Interviewer: The target is a RelE/ParE family toxin of a type II toxin-antitoxin system from Chitinophagaceae: MAYRLIILKAAADDTTEAYNYYEDIQPGLGDRFLAELLVRFNEISRHPQYYGFIDEQHIIRDVKLKSFPYLVVYEIESEAVVIYSVHCAYRNPDKRIRK

The starting binder is a nanobody: QVQLVESGGGSVQAGGSLRLSCAASGNIPSDRPVGWFRQAPGKEREGVAALHQDGNIYYYADSVKGRFTVSLDNAKNTVYLQMNSLKPEDTALYYCAAPKSPSSFLRFFSGGELYWGQGTQVTVSA

In silico complex, binder last:
């Protein structure tokens, strides 16, 4: 059985920012980002314990997207998986400009 | 075109519960989001809760997580918002919304074109 995914506002805002960034580079690239993100969300919902911890308290986990330099940060909370953020692996997305 | 009609609003004391309903004029596609927004007087409209059925994905504003639950009854083409442990700051006009065209769940809150209902008022007194 898959866990219910709960997406917090910060993660939704992160995703909107990334989508707009990629659409500015190339129409349709943002849609590719979202498609891969949803695939990753589905994998997390089915096997949330598969990915390792990133914090000292061993509560918070992350997983990387395959084709985009982004991390999905989440926690398993009771009956659900809570998605806290979707952010660039470099923390500073100035590299989004490739000129 | 989709018409959305909200109901179930009202006045309640803090700590109480209400269940909002949003009846849709047609089938709500399972491959796109549907959900609830609210607007308090003098504030901007904000997303409250939504669901993407095929993805088993739920969105909740931080302030309502654990207190509110969004759900869908496909047989009735109706979206619900169960609101528990209500607080005075939950007072607002609540809107149901659905996308006008196919969109991802995450664009639902950030600029997608939406069908809106007329809204149903929720008032929570101390």
């Amino acid at each position: 059985m898959a866990y219910r995914l709960i997406i917090l506002k910060a993660a939704a805002d992160d995703t909107t920012e990334a989508y707009n960034y990629y659409e500015d580079i190339q129409p349709g690239l943002g849609d590719r980002f979202l498609a891969e993100l949803l695939v990753r969300f589905n994998e997390i919902s089915r096997h949330p314990q598969y990915y390792g911890f990133i914090d000292e308290q061993h509560i918070i986990r992350d997983v990387k997207l395959k084709s985009f330099p982004y991390l999905v940060v989440y926690e398993i909370e009771s009956e659900a998986v809570v998605i806290y953020s979707v952010h660039c692996a470099y923390r500073n997305p100035d590299k989004r400009i490739r000129k | 075109q989709v018409q959305l009609v909200e109901s179930g609003g009202g006045s309640v004391q803090a700590g109480g519960s209400l269940r909002l309903s949003c009846a849709a004029s047609g089938n709500i596609p399972s491959d796109r989001p549907v959900g609830w927004f609210r607007q308090a007087p003098g504030k901007e409209r904000e997303g409250v809760a939504a669901l993407h059925q095929d993805g088993n994905i739920y969105y909740y504003a931080d302030s309502v997580k654990g207190r509110f639950t969004v759900s869908l009854d496909n047989a009735k083409n109706t979206v619900y918002l169960q609101m528990n442990s209500l607080k005075p700051e939950d007072t607002a006009l609540y809107y149901c919304a659905a996308p006008k065209s196919p969109s991802s769940f995450l664009r639902f809150f950030s600029g997608g074109e939406l069908y809106w209902g007329q809204g149903t008022q929720v008032t929570v007194s101390a």

Where do they meet?

Designer: CDR2 pairs with a target strand, with backbone hydrogen bonds from binder N56 and Y58 to target L5 and I7. CDR3 rests against the target's helices, around T15, T16, Y19 and L34. Numbering is sequential along each chain, not an antibody scheme. All structures and binding effects here are predictions, and none is measured.

Interviewer: Each mutant builds on the best design so far, the baseline. What does Y58V+S104Y+S110P do?

Designer: Predicted affinity falls sharply, and no reliable pose emerges. In the baseline, binder Y58 lies against target R4, and binder S110 hydrogen-bonds to target T16. Valine has less reach and proline lacks the hydroxyl, so either could contribute.

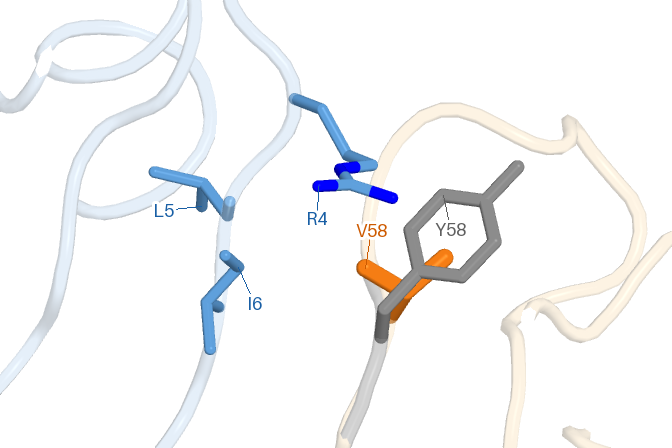
Y58V beside target R4, L5 and I6, with the old side chain gray, the new one orange and target residues blue. Dashes in these pictures mark polar contacts in a single prediction; a bond that most other predictions lack is treated as absent in the text.

Interviewer: And G55Y+I57L+P99F?

Designer: The modelled interface improves, making this the baseline. Binder Y55 reaches target L38, which glycine cannot, and L57 adds target F41 to its contacts with L5 and I7. F99 stays off the target. Binder Y59 trades target A12 for I7, and K65 loses target V82 and its salt bridge to E77. Fuller coverage of the hydrophobic patch plausibly outweighs those losses.

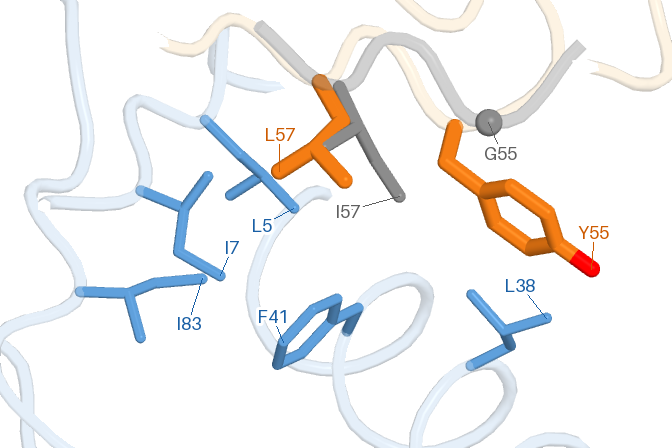
I57L and G55Y with target L5, I7, L38 and F41.

Interviewer: What about H52D+S110N?

Designer: Predicted affinity rises, and both edits carry forward. In CDR3, N110 touches target Y19 as well as T16, perhaps because asparagine reaches farther than serine. Binder position 52 has no lasting contact either way, so its share is unclear.

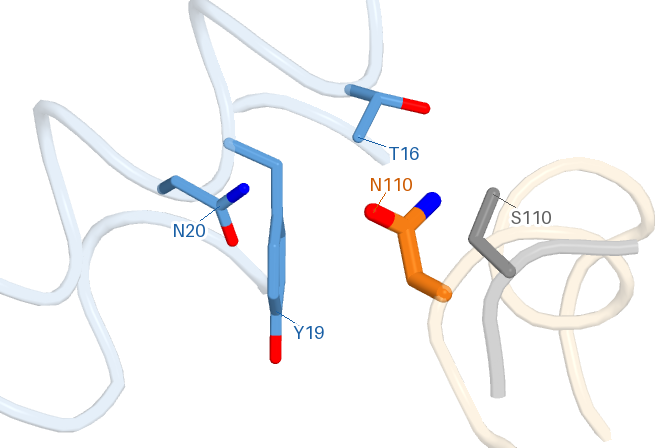
S110N with target T16, Y19 and N20.

Interviewer: How does S101G+S103G fare?

Designer: Predicted affinity is essentially unchanged, so the baseline stands. These CDR3 positions make no stable target contact as serine or glycine, which suggests their side chains are dispensable.

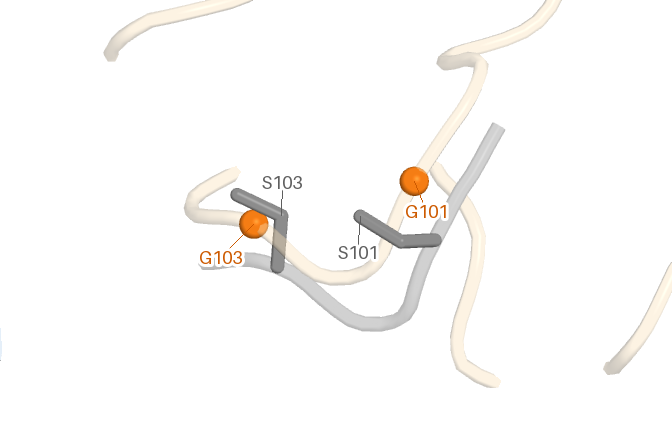
S101G and S103G, with no target residue near enough to draw.

Interviewer: And Y55R+S104G+F109Y?

Designer: The modelled interface deteriorates badly. Binder Y55 lies against target L38 and N42 in the baseline, but arginine keeps only L38, and may cover that surface less well than a ring. G104 gives up target L38, and Y109 loses a faint touch on T16. Binder L106 and N110 also lose target L37 and T16, respectively.

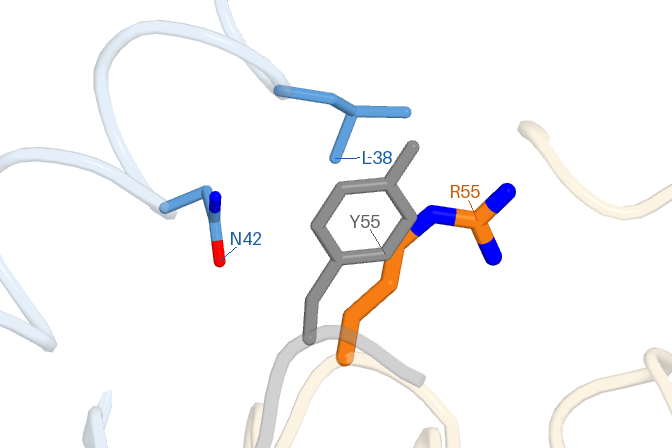
Y55R with target L38 and N42.

Interviewer: What happens with N56E+F105M?

Designer: There is a large fall in predicted affinity. Binder E56 keeps the backbone pairing with target L5, but loses asparagine's hydrogen bond to the Y3 backbone and its contact with R4. Glutamate is longer and its side chain cannot donate a hydrogen bond, which may explain this. Binder position 105 only grazes target I7 either way.

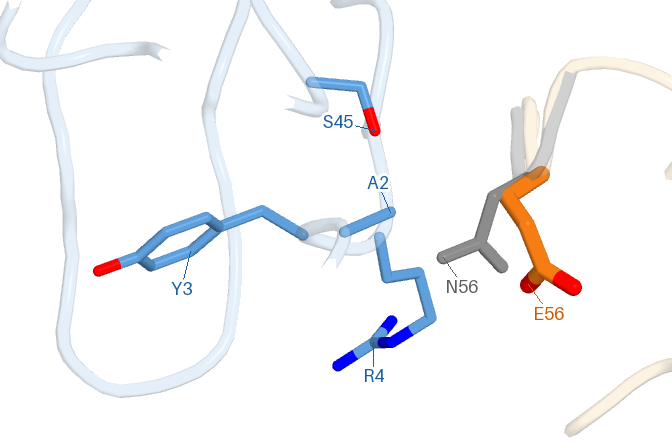
N56E with target A2, Y3 and R4.

Interviewer: Y55G+N110S restores two starting residues. What follows?

Designer: Predicted affinity falls. Binder position 55 loses target L38 and N42, and position 110 loses Y19. Binder Y58 picks up target I6, and Y59 picks up L8 and A12, apparently without compensating. This supports Y55 and N110 as a pair, without separating them.

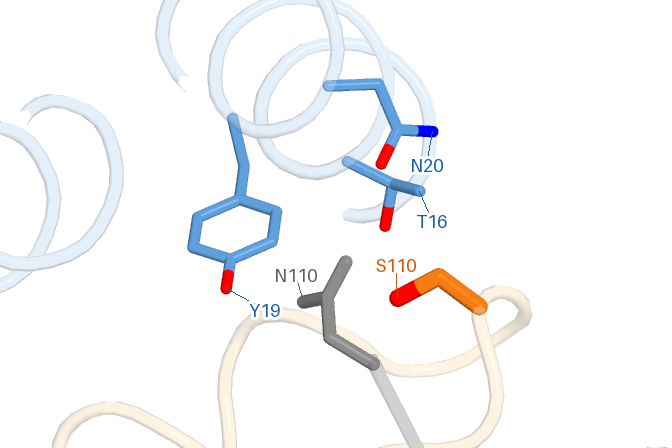
N110S with target T16, Y19 and N20.

Interviewer: What about N56S+L57E+S104V?

Designer: The modelled interface deteriorates severely, leaving no dependable pose. Glutamate would put a charge where binder L57 meets the target's hydrophobic L5, I7 and F41, and serine may be too short for N56's bond to the target backbone. The role of V104, at a position touching target L38, is unresolved.

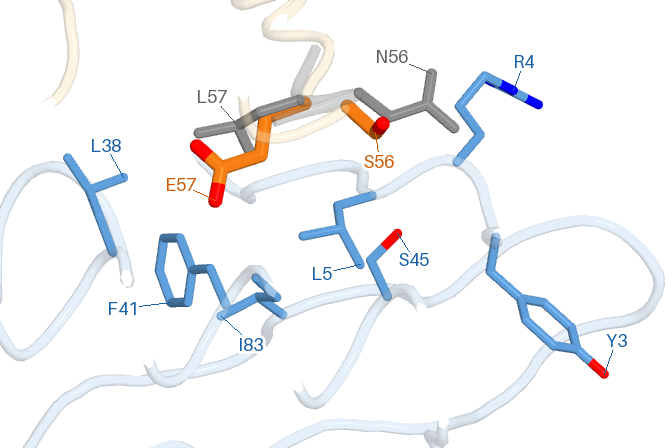
N56S and L57E with target Y3, R4, L5 and F41.

Interviewer: And L57F+Y59F?

Designer: Predicted affinity falls. Binder F57 keeps target L5 and F41 but trades I7 for L38, while F59 keeps K9 and trades I7 for A12. Binder N56 also loses its bond to the target Y3 backbone. The bulkier residue at 57 may shift the strand, though the lost hydroxyl at 59 could matter too.

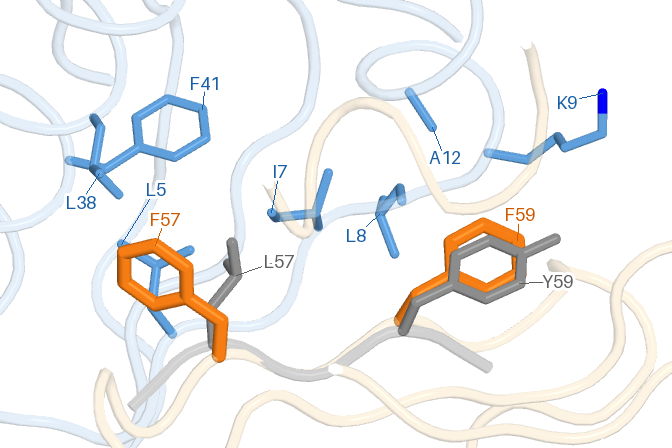
L57F and Y59F with target L5, I7, K9, A12, L38 and F41.

Interviewer: What does S104G+G112D+L114I do?

Designer: The modelled interface improves, and this becomes the baseline. None of the new CDR3 residues holds a target contact, and G104 gives up L38. Binder L106, however, gains backbone hydrogen bonds with target T16, while losing L37, and binder N110 loses T16. The loop may settle differently against the helix. S104G also appears in a mutant that fares poorly, so it cannot take the credit alone.

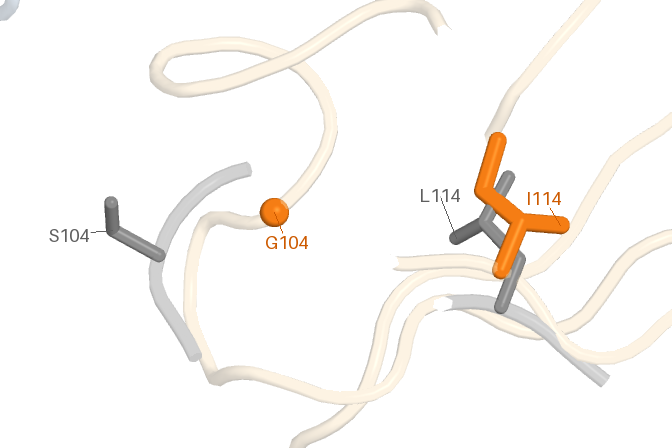
S104G and L114I, with no target residue near enough to draw.

Interviewer: How about Y58R+F105E+F108P?

Designer: Predicted affinity falls steeply, and the pose is uncertain. Arginine at binder 58 would face the like charge of target R4. Binder F105 and F108 only brush the target around T16, but a charge and a proline there could reshape CDR3.

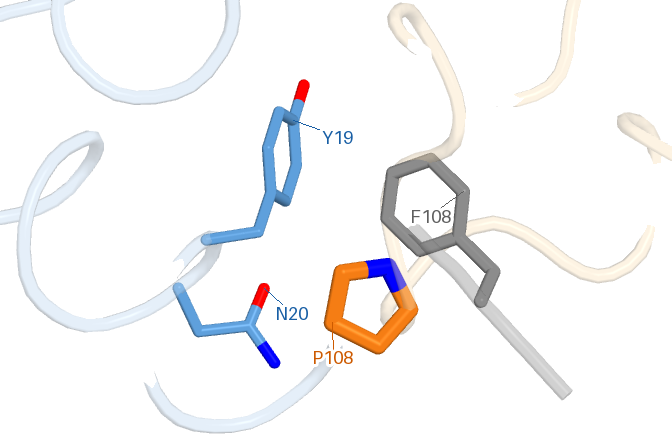
F108P with target Y19 and N20.

Interviewer: And Y55R+N56D+Y58N?

Designer: The modelled interface deteriorates greatly, with no trustworthy placement. The binder loses the rings that cover target L38, N42 and R4. Aspartate also lacks N56's amide, the likely donor to the target Y3 backbone. Any of these could contribute.

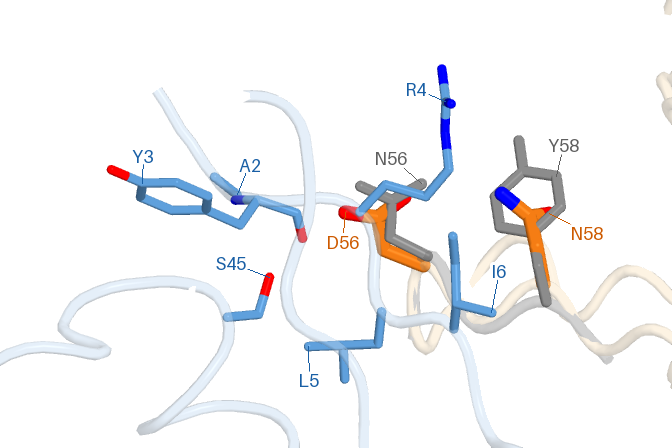
Y58N and N56D with target Y3, R4, L5 and I6.

Interviewer: What comes of Y58I+R107Y?

Designer: A large fall in predicted affinity. Binder I58 retains the strand pairing and the contact with target R4. In the baseline, binder R107 lies against target Y19 and L34 and forms a salt bridge with D31; tyrosine keeps none of this. Neighbouring L106 loses its backbone bonds to target T15 and T16. That points toward R107Y, although it is not isolated.

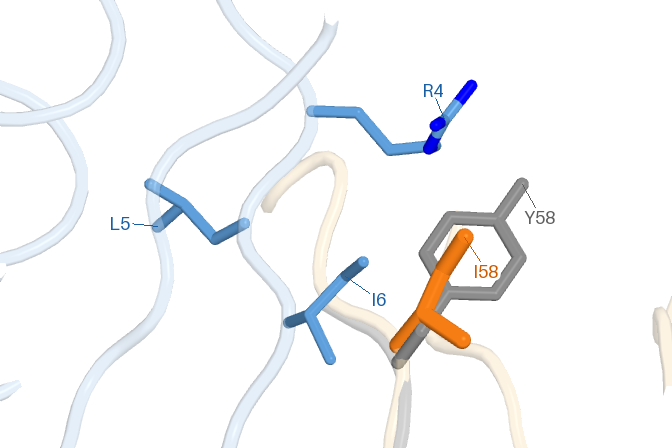
Y58I with target R4, L5 and I6.

Interviewer: What about Y55I+N56Q+Y59Q?

Designer: Predicted affinity falls heavily, and the binder finds no convincing pose. Its tyrosines no longer cover target L38 and N42 on one side or I7 and K9 on the other. Glutamine keeps the amide at 56, but its extra length may misplace it.

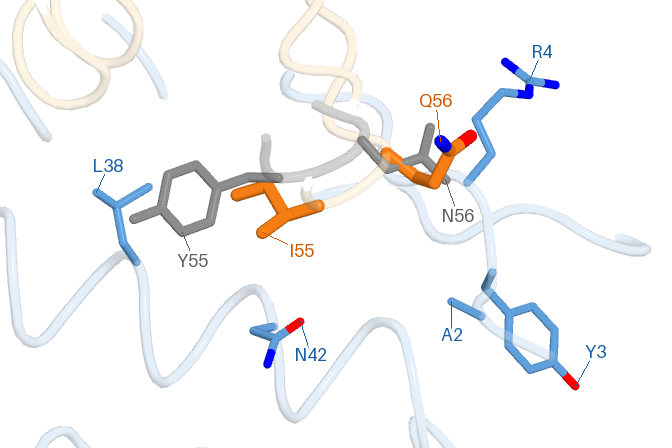
N56Q and Y55I with target Y3, R4, L38 and N42.

Interviewer: And Y58T+Y59Q?

Designer: The modelled interface deteriorates drastically, with no reliable pose to inspect. Threonine suits a strand, so I suspect the trouble is the loss of broad rings against target R4, I7 and K9.

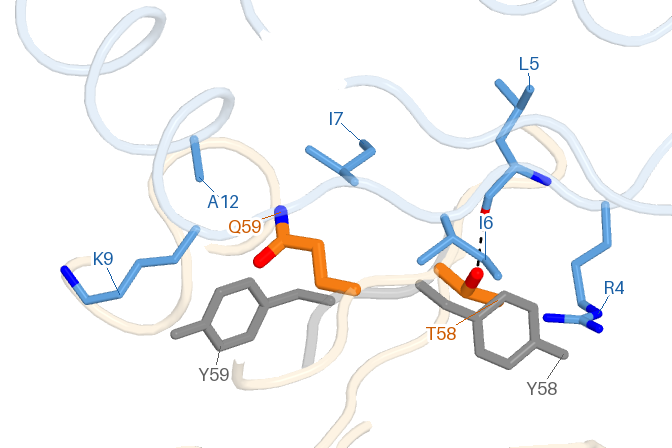
Y58T and Y59Q with target R4, I7 and K9.

Interviewer: How does Y55Q+Y58T compare?

Designer: Predicted affinity falls a long way. Binder T58 still pairs with target L5 and I7, but both it and N56 lose target R4. Binder Q55 keeps target L38 and loses N42, while L106 loses its bond to target T15. Backbone pairing seems insufficient without the surrounding side-chain contacts.

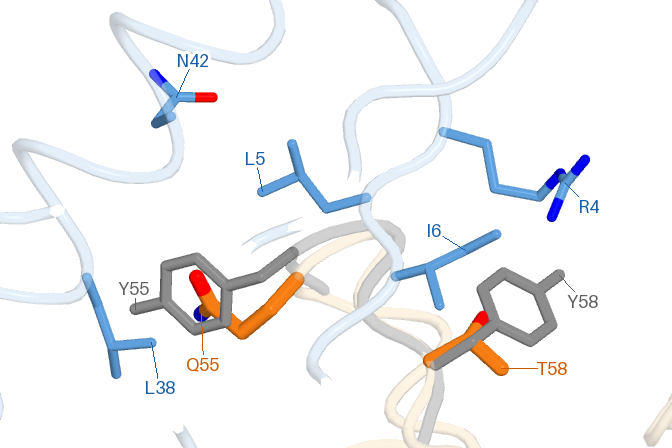
Y58T and Y55Q with target R4, L5, L38 and N42.

Interviewer: What does N56Q+L57R+Y59K do?

Designer: The modelled interface deteriorates sharply, and no pose is credible. Binder R57 would bring a charge into the target's L5, I7 and F41 patch, and binder K59 would sit by target K9. Both look unfavorable, and Q56 may disturb the bond to target Y3.

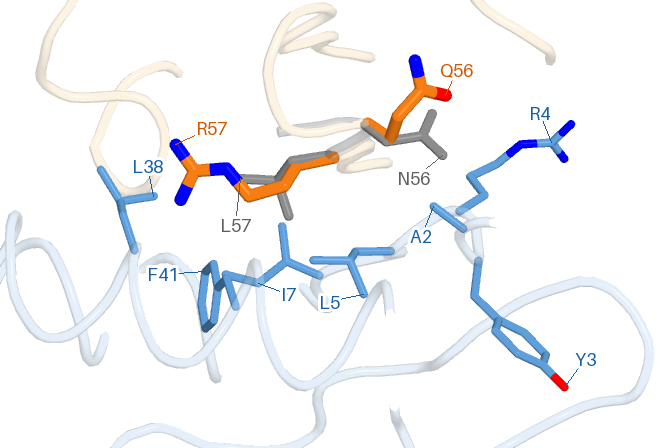
L57R and N56Q with target Y3, L5, I7 and F41.

Interviewer: And L57P+Y58F+L106G?

Designer: Predicted affinity falls steeply, again without a dependable pose. Proline could distort the binder's pairing strand, and glycine removes the leucine resting on target T15. Y58F is chemically mild, but cannot be judged in this company.

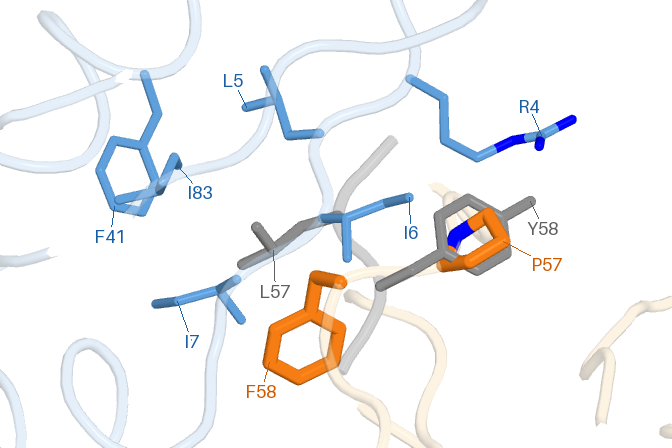
Y58F and L57P with target R4, L5, I7 and F41.

Interviewer: Which design comes out best?

Designer: The one carrying H52D+G55Y+I57L+P99F+S104G+S110N+G112D+L114I. Its predicted affinity is far above the starting design's, and its interface is modelled with confidence.

Its sequence is: QVQLVESGGGSVQAGGSLRLSCAASGNIPSDRPVGWFRQAPGKEREGVAALDQDYNLYYYADSVKGRFTVSLDNAKNTVYLQMNSLKPEDTALYYCAAFKSPSGFLRFFNGDEIYWGQGTQVTVSA

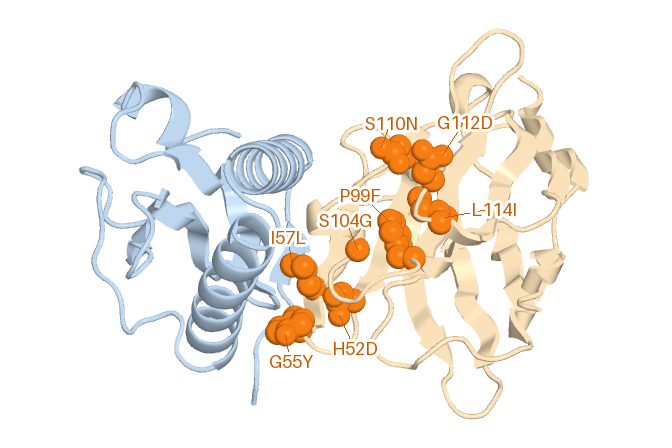
The final complex, with the target pale blue, the binder pale orange and side chains that differ from the start as orange spheres.

Interviewer: So what does this target want from a binder?

Designer: The predictions favor a CDR2 strand paired with target L5 and I7 and lined with well-fitting side chains. That means tyrosine at binder 55 over target L38 and N42, asparagine at 56 for the Y3 backbone, and leucine at 57 against L5, I7 and F41. Tyrosines at 58 and 59 cover target R4, I7 and K9, with framework K65 resting on L8.

In CDR3, they favor L106 with its backbone bonded to target T15 and T16, and arginine at 107, whose long chain lies along target Y19 and L34 while its charge meets D31. Binder positions 101 and 103 tolerate glycine.

They disfavor charge or proline at binder 57, replacing N56 or R107, and swapping the CDR2 tyrosines for smaller or charged residues. Because the edits come in groups, these preferences for individual positions remain inferences.